Engineer: What surface does the binder cover on this target, a peptidase M48 domain-containing protein from Hymenobacter? Here are the sequences.

Target: MRIKHFWLLGLLGTAPLASRAQLAQATPVDSATARAALATAARQFPKFYRALRLAQQQDTLLRRFVVVRSALPLATPAMAFANGAVRLDLRYLQTAQPGFDDNRLVVVLYHEIGHLHYYRTVPAPSRTPEASERAAFDYSLVKTRELAAAGDCAPLQTGLRFMLLRSQAHDLADPHVRALKALVQEPAYADYRRYVAAHCLAAPAR

Starting nanobody: DVQLQESGGGLVQAGGSLRLSCAASGSISGFWSVGWWRQAPGKEREFVARIFVSGLRYLADSVKGRFTISIDSAENTLALQMNRLKPEDTAVYYCFAFRSRTYWGQGTQVTVSS

Modelled complex:
Amino acid sequence: MRIKHFWLLGLLGTAPLASRAQLAQATPVDSATARAALATAARQFPKFYRALRLAQQQDTLLRRFVVVRSALPLATPAMAFANGAVRLDLRYLQTAQPGFDDNRLVVVLYHEIGHLHYYRTVPAPSRTPEASERAAFDYSLVKTRELAAAGDCAPLQTGLRFMLLRSQAHDLADPHVRALKALVQEPAYADYRRYVAAHCLAAPAR
Amino acid sequence: DVQLQESGGGLVQAGGSLRLSCAASGSISGFWSVGWWRQAPGKEREFVARIFVSGLRYLADSVKGRFTISIDSAENTLALQMNRLKPEDTAVYYCFAFRSRTYWGQGTQVTVSS
């Protein structure tokens, strides 16, 4: 049996298989619960809410944004799927979770949308989990730099900080870690840091 | 297996221009990003420019305003237009394409004489 069948596993995405399986299997909340959670997010996470609404209006690859209730706490709050769905755990819309403030949720959103763009671009047999994560990080940096150019540096600063921290992890089985160890060593990553130093006002890390 | 072939390198006087091309064995539109890195003698590889499939471009600060990156869909080639060349642009220029991993060309020499 040849390695070509391995590509079907790559469709499970960007998180550890257990976390992805839980998000894939989690029950979507009803429409009233989703609306109430998004109304809460509009007040508590206004940057995230604005980014989501703009993406829903402008990005045809984001076909569905689905609020789900997962049975267990997840290592990641959201996950993208090749059918154009992004699923996000309800808890992250209702209250700030440790490490997931408004700026971080913007980064997470663009990271997941980046997966949708990678799936559209790269045929399934050519995908790998590490390359999918790299593409998603690339996309989030591009989008958060656009926000910085428009006057809001905090998502870009947050993304760069968490990418550097996670690149220092020792878990080489995690495709996020492998992608980030390569990314943070590239001159392009250093250019993002120089951009922040040169063009961003000092803002609190949040 | 993806093969990338650079062309267009050579010797040019400072202030001059060169256009590098990169031909791919597969469709360039099937890659997440394509671009150029360079390596001067005794130095580490340096990012030059990248274009994402979305059309978004990113250029290193050292070349911004002087270099332009583009894709010619009809010819299935990636191009780097290099204007107002300086001696510090002297390097081997490598085309790259990324989808499952990064594929590299063999490099083309650019030498800028003062």
């Amino acid at each position: 049996m040849r390695i070509k069948h391995f590509w079907l596993l790559g469709l499970l995405g960007t998180a550890p298989l257990a976390s992805r399986a839980q998000l894939a299997q989690a029950t979507p909340v009803d429409s009233a619960t989703a609306r109430a959670a998004l109304a809460t997010a509009a007040r508590q996470f206004p940057k995230f809410y604005r980014a989501l609404r703009l993406a829903q209006q402008q990005d045809t690859l984001l076909r569905r944004f689905v609020v789900v209730r997962s049975a267990l706490p997840l290592a990641t709050p959201a996950m993208a799927f090749a059918n154009g769905a992004v699923r996000l755990d309800l808890r992250y819309l209702q209250t700030a979770q440790p490490g997931f403030d408004d700026n971080r949720l913007v980064v997470v959103l663009y990271h997941e949308i980046g997966h949708l763009h990678y799936y559209r671009t790269v045929p399934a047999p050519s995908r790998t989990p590490e390359a999918s994560e790299r593409a998603a990080f690339d996309y989030s940096l591009v989008k958060t730099r656009e926000l910085a150019a428009a006057g809001d540096c905090a998502p870009l600063q947050t993304g760069l900080r968490f990418m550097l921290l996670r690149s220092q992890a020792h878990d080489l089985a995690d495709p996020h870690v492998r992608a980030l160890k390569a990314l943070v060593q590239e001159p392009a990553y250093a250019d993002y840091r120089r951009y922040v130093a040169a063009h961003c006002l000092a803002a609190p890390a949040r | 297996d993806v093969q990338l072939q650079e062309s267009g390198g050579g010797l040019v006087q400072a202030g001059g221009s060169l256009r590098l091309s990169c031909a791919a064995s597969g469709s360039i539109s099937g890659f997440w990003s394509v671009g150029w890195w360079r390596q001067a003698p005794g130095k580490e590889r340096e990012f030059v420019a990248r274009i994402f499939v979305s059309g978004l471009r990113y250029l290193a600060d050292s070349v911004k305003g002087r270099f332009t990156i583009s894709i010619d869909s009809a010819e299935n080639t990636l191009a780097l237009q290099m204007n107002r060349l300086k001696p510090e642009d002297t390097a081997v220029y490598y085309c790259f394409a990324f989808r499952s991993r990064t594929y590299w060309g063999q490099g083309t020499q650019v030498t800028v004489s003062s």

Analyst: A mostly helical surface, running from the target's His117, Tyr118 and Thr121, across a helix bearing Arg134, Asp138, Val142 and Arg145, to a patch around Pro187. The nanobody covers it with all three CDR loops and part of its framework. Numbering is sequential along each chain, with no antibody scheme. Every structure and outcome here is computed, not measured.

Engineer: Each step makes one change to the nanobody and is compared with the working design, the best so far. Tell me whether R50N affects how it binds the target.

Analyst: It seems to: predicted binding weakens. The binder's Arg50, in CDR2, forms a salt bridge with the target's Asp138, although it also lies near the like-charged Arg134. With asparagine, the variant cannot be placed reliably on the target. A shorter, neutral side chain gives up the bridge, which probably matters more than relief from repulsion. Arg50 stays.

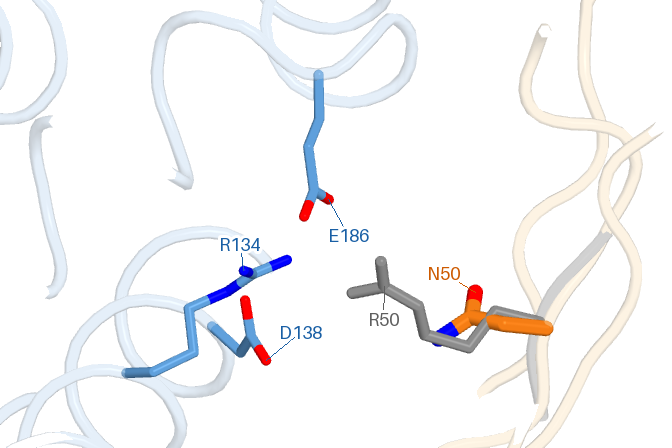
R50N laid onto the earlier pose near Arg134, Asp138 and Glu186, with the old side chain gray, the new one orange and target residues blue. Throughout, dashed lines are the polar contacts of just the one model drawn; some don't hold up in repeat predictions, and the text doesn't count them.

Engineer: Claim: the F52K variant and the working design bind the target about equally. True or false?

Analyst: False; the variant is predicted to bind worse. Phe52, also in CDR2, rests against the target's Asp138 and Val142, whereas the lysine variant has no dependable binding position. Lysine could in principle pair with the aspartate, but a flexible, charged chain is probably a poor replacement for a flat ring against valine.

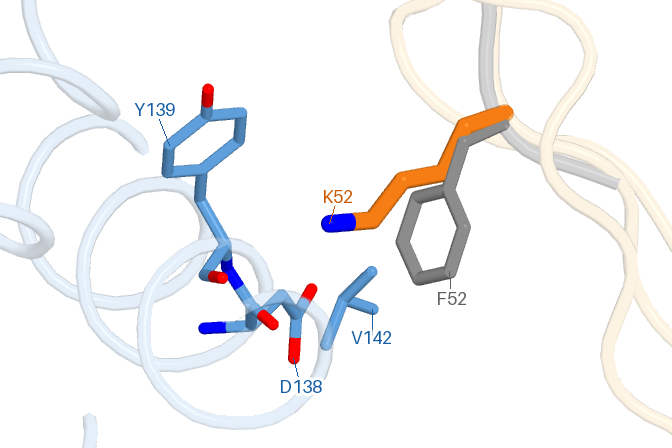
F52K overlaid on the earlier pose, with the target's Asp138, Tyr139 and Val142.

Engineer: Is the W32T variant predicted to be the better binder here?

Analyst: No, predicted worse. Trp32 in CDR1 nestles among the target's His117, Tyr118, Ala135 and Tyr139. With threonine, the placement becomes uncertain. The large indole spans that largely aromatic site, and a small side chain would presumably leave much of it empty.

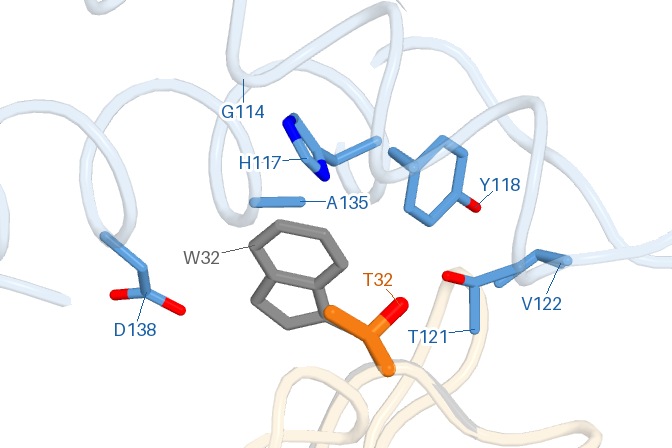
W32T set onto the earlier pose, among target residues including His117, Tyr118, Ala135 and Asp138.

Engineer: Does binding survive R99G intact?

Analyst: No, it is expected to weaken. Arg99 in CDR3 touches the target's Val122, and its backbone hydrogen-bonds to Tyr118. No trustworthy arrangement emerges for the glycine variant. Glycine can still make a backbone bond, so the likelier costs are the missing side chain and perhaps a looser loop.

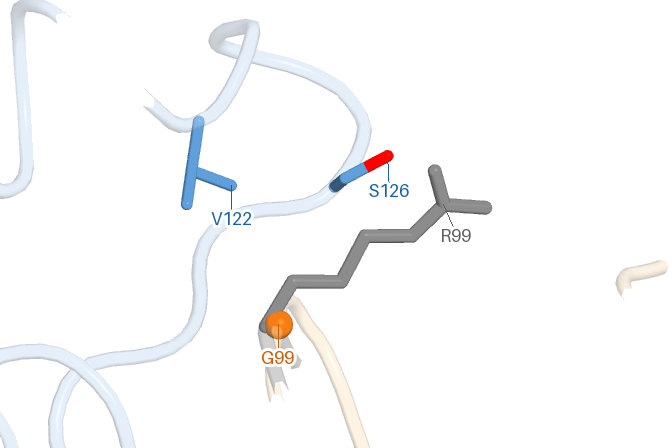
R99G superimposed on the earlier pose beside the target's Val122 and Ser126.

Engineer: Is G30L harmful or helpful?

Analyst: Harmful, according to the prediction. Gly30 in CDR1 only grazes the target's Thr121, Val122 and Pro123, and with leucine the fit is unresolved. There may be too little room for a side chain, or the loop may need a backbone shape that suits glycine.

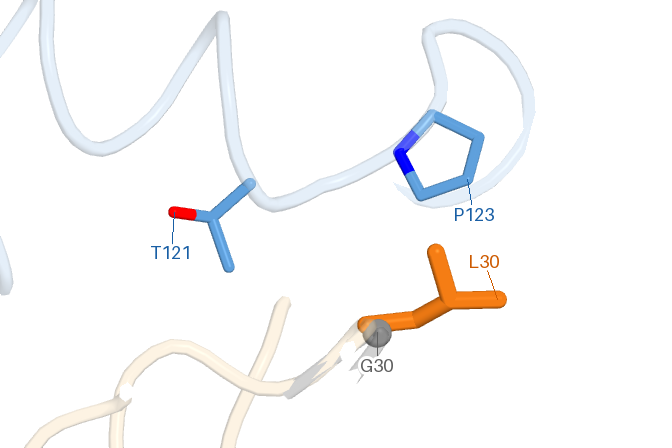
G30L laid onto the earlier pose near the target's Thr121 and Pro123.

Engineer: Would the S100T variant be preferred over the working design for engaging the target?

Analyst: No, the working design is predicted to bind better. Ser100 in CDR3 brushes the target's Ser126, Thr128 and Ala131. Threonine keeps the hydroxyl and adds only a methyl, yet the variant's position on the target becomes doubtful. Space may be tight, though such faint contacts don't establish that.

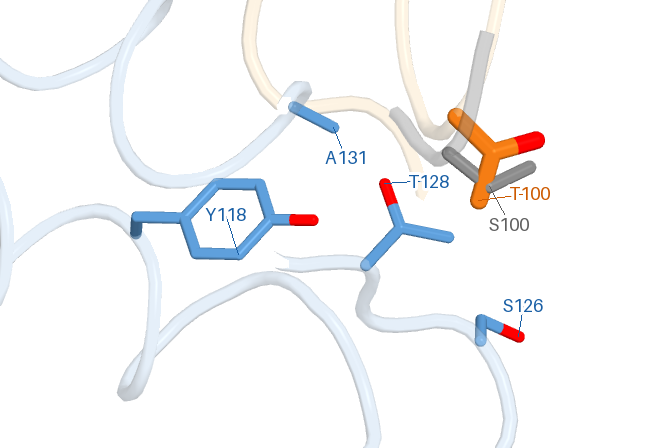
S100T with the target's Tyr118, Ser126, Thr128 and Ala131.

Engineer: Tell me whether S29H makes a difference to binding.

Analyst: It seems to: modelled binding weakens. Ser29 in CDR1 has just a glancing contact with the target's Thr121, and the histidine variant finds no convincing placement. The contacts don't explain this loss.

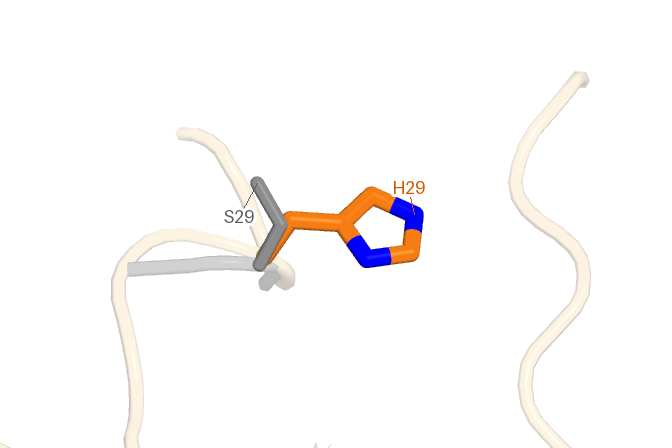
S29H overlaid on the earlier pose, with no target residue near enough to draw.

Engineer: Claim: the R99S variant binds about as well as the working design. True or false?

Analyst: False; its computed binding is worse. As with glycine, there is no reliable fit to compare with arginine's contacts at the target's Tyr118 and Val122. Serine is less flexible than glycine, so loop freedom alone is an unlikely explanation. Both lack the long side chain that can reach along the target's surface.

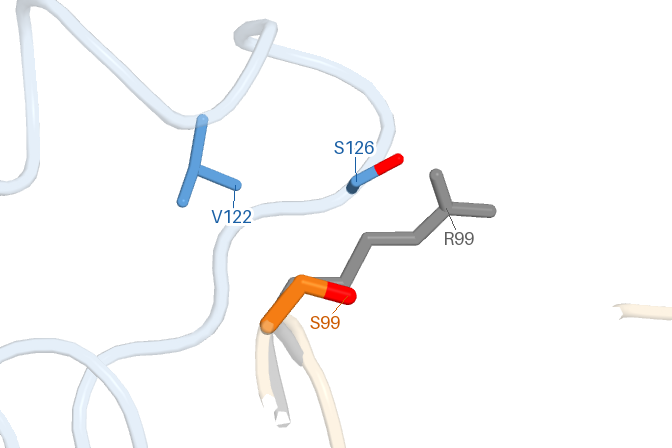
R99S next to the target's Val122 and Ser126.

Engineer: Is the S100Y variant predicted to be the better binder?

Analyst: No, predicted worse. Serine's light touch on the target's Ser126, Thr128 and Ala131 gives way to an uncertain placement. Both a modest enlargement and a bulky ring lose here, which suggests limited room. The working design is still the starting sequence.

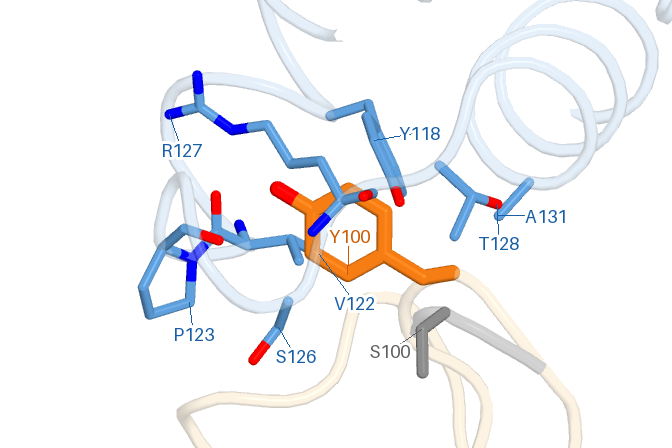
S100Y set onto the earlier pose, near target residues including Tyr118, Ser126, Thr128 and Ala131.

Engineer: Does binding survive S54P intact?

Analyst: Yes, and it is predicted to improve. Ser54 in CDR2 has no consistent contact with the target, while proline lies against the target's His117. Its ring offers a compact nonpolar surface and may also steady the loop. The gain comes even though the framework's Trp37 loses touch with the target's Glu186, and Phe47 with Ala188. S54P joins the working design.

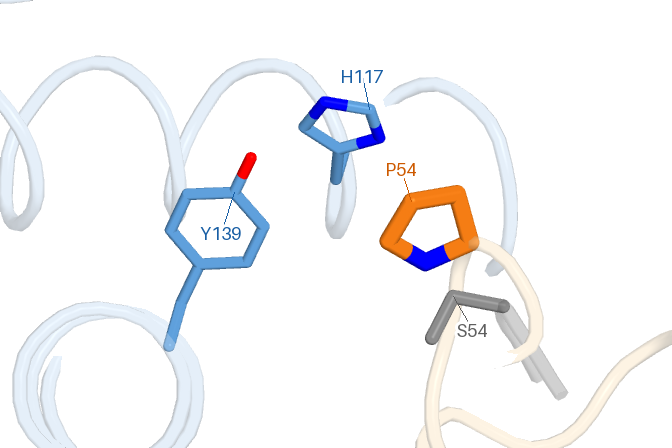
S54P beside the target's His117 and Tyr139.

Engineer: Is V53S, next door, harmful or helpful?

Analyst: Helpful, and by a large predicted margin. Val53 leans on the target's Thr121; serine keeps that contact and adds a hydrogen bond to it. A small hydroxyl plausibly suits threonine better than a purely nonpolar branch does. The framework also engages more: the binder's Arg45 meets the target's Pro187, and Phe47 regains Ala188 and reaches Asp191. Some of the benefit may therefore come from how the whole nanobody sits. V53S is carried forward.

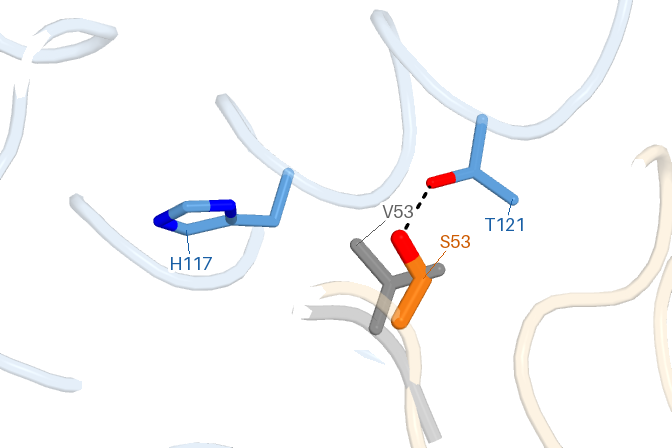
V53S with the target's His117 and Thr121.

Engineer: Would the L56M variant be preferred over this working design?

Analyst: No, the prediction favors the working design. Leu56 in CDR2 now sits against the target's Tyr139, and methionine touches both Tyr139 and Val142. The binder's Tyr58 also picks up the target's Ala188, and Arg99 picks up Ser126. But Arg45 leaves Pro187, and Phe47 leaves Ala188 and Asp191. The longer side chain may shift the nanobody, trading framework contact for gains that are worth less. Leucine stays.

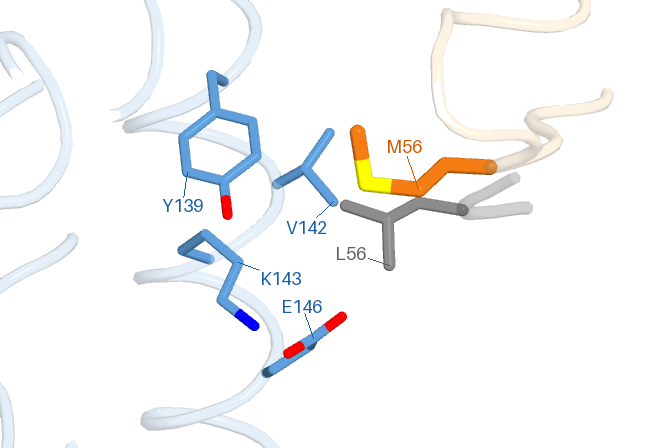
L56M among the target's Tyr139, Val142, Lys143 and Glu146.

Engineer: Tell me whether L59V affects binding.

Analyst: It doesn't appear to in the prediction. At this CDR2 position, leucine and valine both merely skim the target's Arg145, so shortening the nonpolar side chain has little to disturb. The working design keeps leucine.

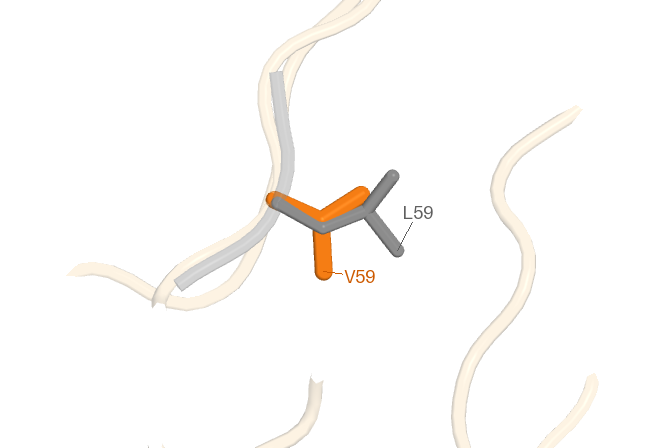
L59V, with no target residue close enough to be shown.

Engineer: Claim: the Y58N variant and the working design bind about equally. True or false?

Analyst: False; the variant is expected to bind worse. Tyr58 in CDR2 lies against the target's Arg145 and Tyr192 and hydrogen-bonds to Asp191. Asparagine retains only a faint contact with Tyr192. Elsewhere, the binder's Arg45 loses Pro187, Phe47 loses Asp191, and Arg50 loses its salt bridge to Asp138. Asparagine is polar but apparently too short to stand in for tyrosine, which stays.

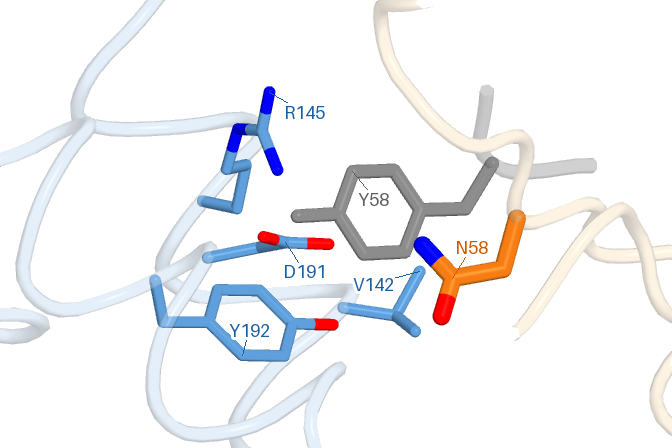
Y58N with the target's Val142, Arg145, Asp191 and Tyr192.

Engineer: Is the F31L variant predicted to be the better binder?

Analyst: Yes, predicted better. In this CDR1 position, phenylalanine and leucine alike make only marginal contact with the target's Thr121, so the contacts don't account for the gain. An effect on the loop that carries Trp32 is conceivable, but speculative. F31L enters the working design.

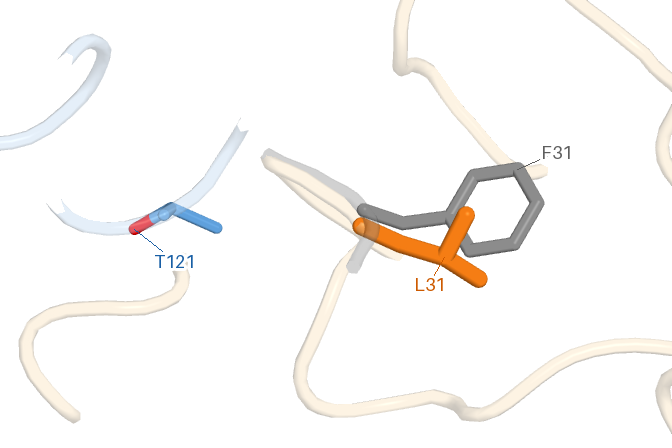
F31L near the target's Thr121.

Engineer: Does binding survive R50S intact?

Analyst: No, predicted binding weakens sharply. Arg50 still bridges to the target's Asp138 beside Arg134, and with serine the nanobody has no credible placement. Asparagine and serine both lose, in different working designs, which supports the inference that this position needs arginine's reach and positive charge.

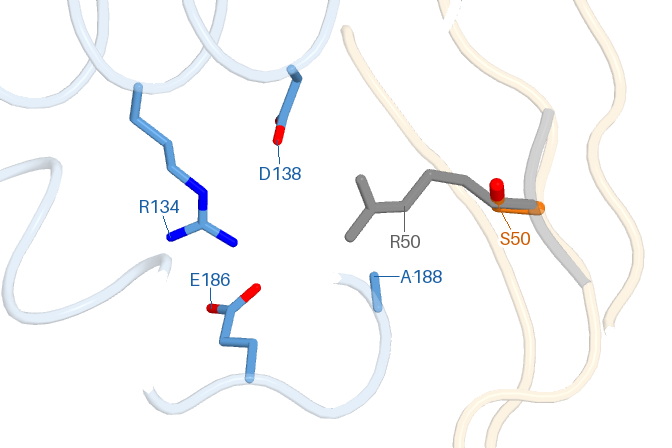
R50S superimposed on the earlier pose, with the target's Arg134, Asp138, Glu186 and Ala188.

Engineer: Is Y58F harmful or helpful?

Analyst: Harmful, with a large predicted loss. In the current working design, Tyr58 contacts the target's Arg145, Asp191 and Tyr192 and hydrogen-bonds to Asp191. Phenylalanine keeps only Tyr192. Since the two differ by just a hydroxyl, the bond to Asp191 probably holds the ring in place. Together with asparagine, this suggests that neither a ring nor a polar group is enough alone.

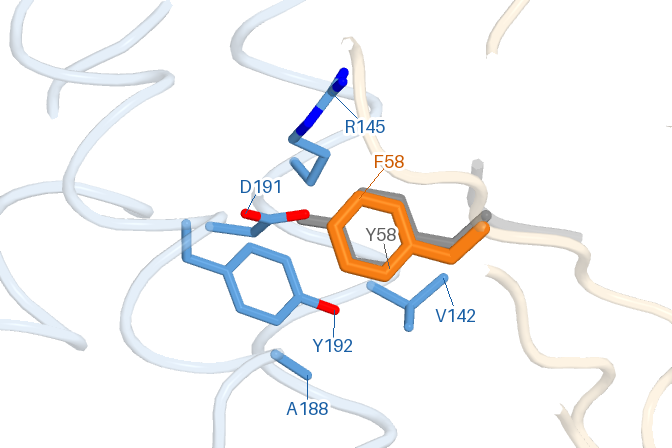
Y58F among the target's Val142, Arg145, Ala188, Asp191 and Tyr192.

Engineer: Would the F98E variant be preferred over the working design for engaging the target?

Analyst: No, the working design is predicted to bind far better. Phe98 in CDR3 covers the target's Ala131 and Arg134, and the glutamate variant cannot be positioned with any certainty. Glutamate might look like a partner for arginine, but it removes the broad nonpolar face and brings a negative charge toward the target's Asp138 and Glu186. Either could contribute.

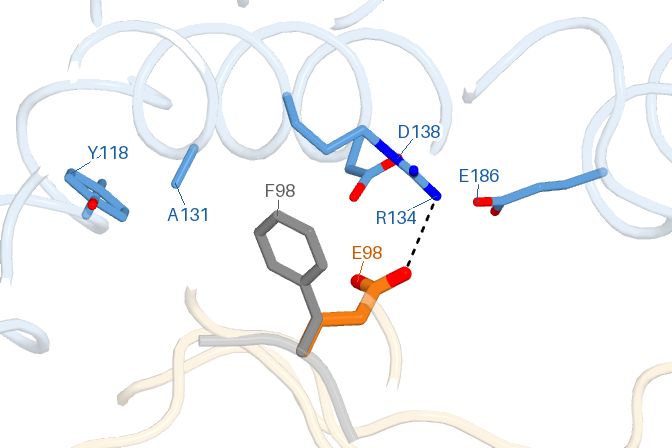
F98E laid onto the earlier pose near the target's Tyr118, Ala131, Arg134, Asp138 and Glu186.

Engineer: Which design comes out best overall?

Analyst: The one carrying S54P, V53S and F31L. It is predicted to bind far better than the start, and its interface is modelled with confidence.

Final nanobody: DVQLQESGGGLVQAGGSLRLSCAASGSISGLWSVGWWRQAPGKEREFVARIFSPGLRYLADSVKGRFTISIDSAENTLALQMNRLKPEDTAVYYCFAFRSRTYWGQGTQVTVSS

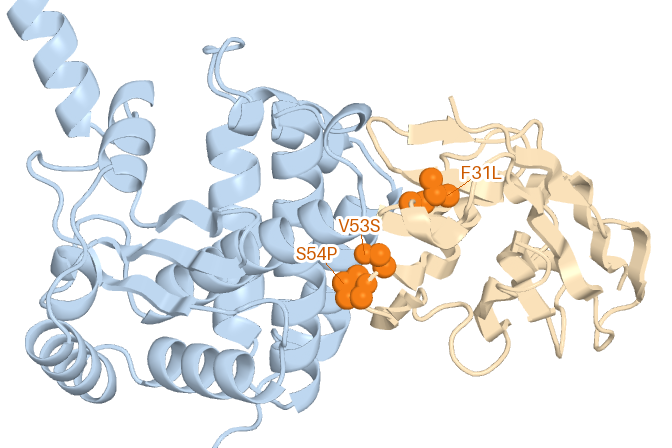
The whole final complex, with the target pale blue, the binder pale orange and the side chains that differ from the start as orange spheres.

Engineer: So what does this target want from a binder?

Analyst: The predictions favor large aromatic side chains at the center: the binder's Trp32 among the target's His117, Tyr118, Ala135 and Tyr139, with a hydrogen bond to Asp138 in the final design; Phe52 against Val142; and Phe98 over Ala131 and Arg134. They favor a long positive side chain at binder position 50 to pair with Asp138, tyrosine at 58 to bond with Asp191, and arginine at 99 along Val122. In CDR2 they also favor a small hydroxyl at 53 for Thr121, proline at 54 against His117 and Tyr139, and leucine over methionine at 56. Leucine is preferred to phenylalanine at 31, for unclear reasons.

The framework contributes too. In the final model, the binder's Trp37, Arg45 and Phe47 gather around the target's Pro187, while Asp61 forms a salt bridge with Arg145 and a hydrogen bond with His199, though no step changes those residues directly.

The predictions argue against swapping the central aromatics for small or charged residues, shortening Arg50 or Arg99, removing the hydroxyl of Tyr58, or enlarging the binder's small residues at 29, 30 and 100, however lightly they touch the target.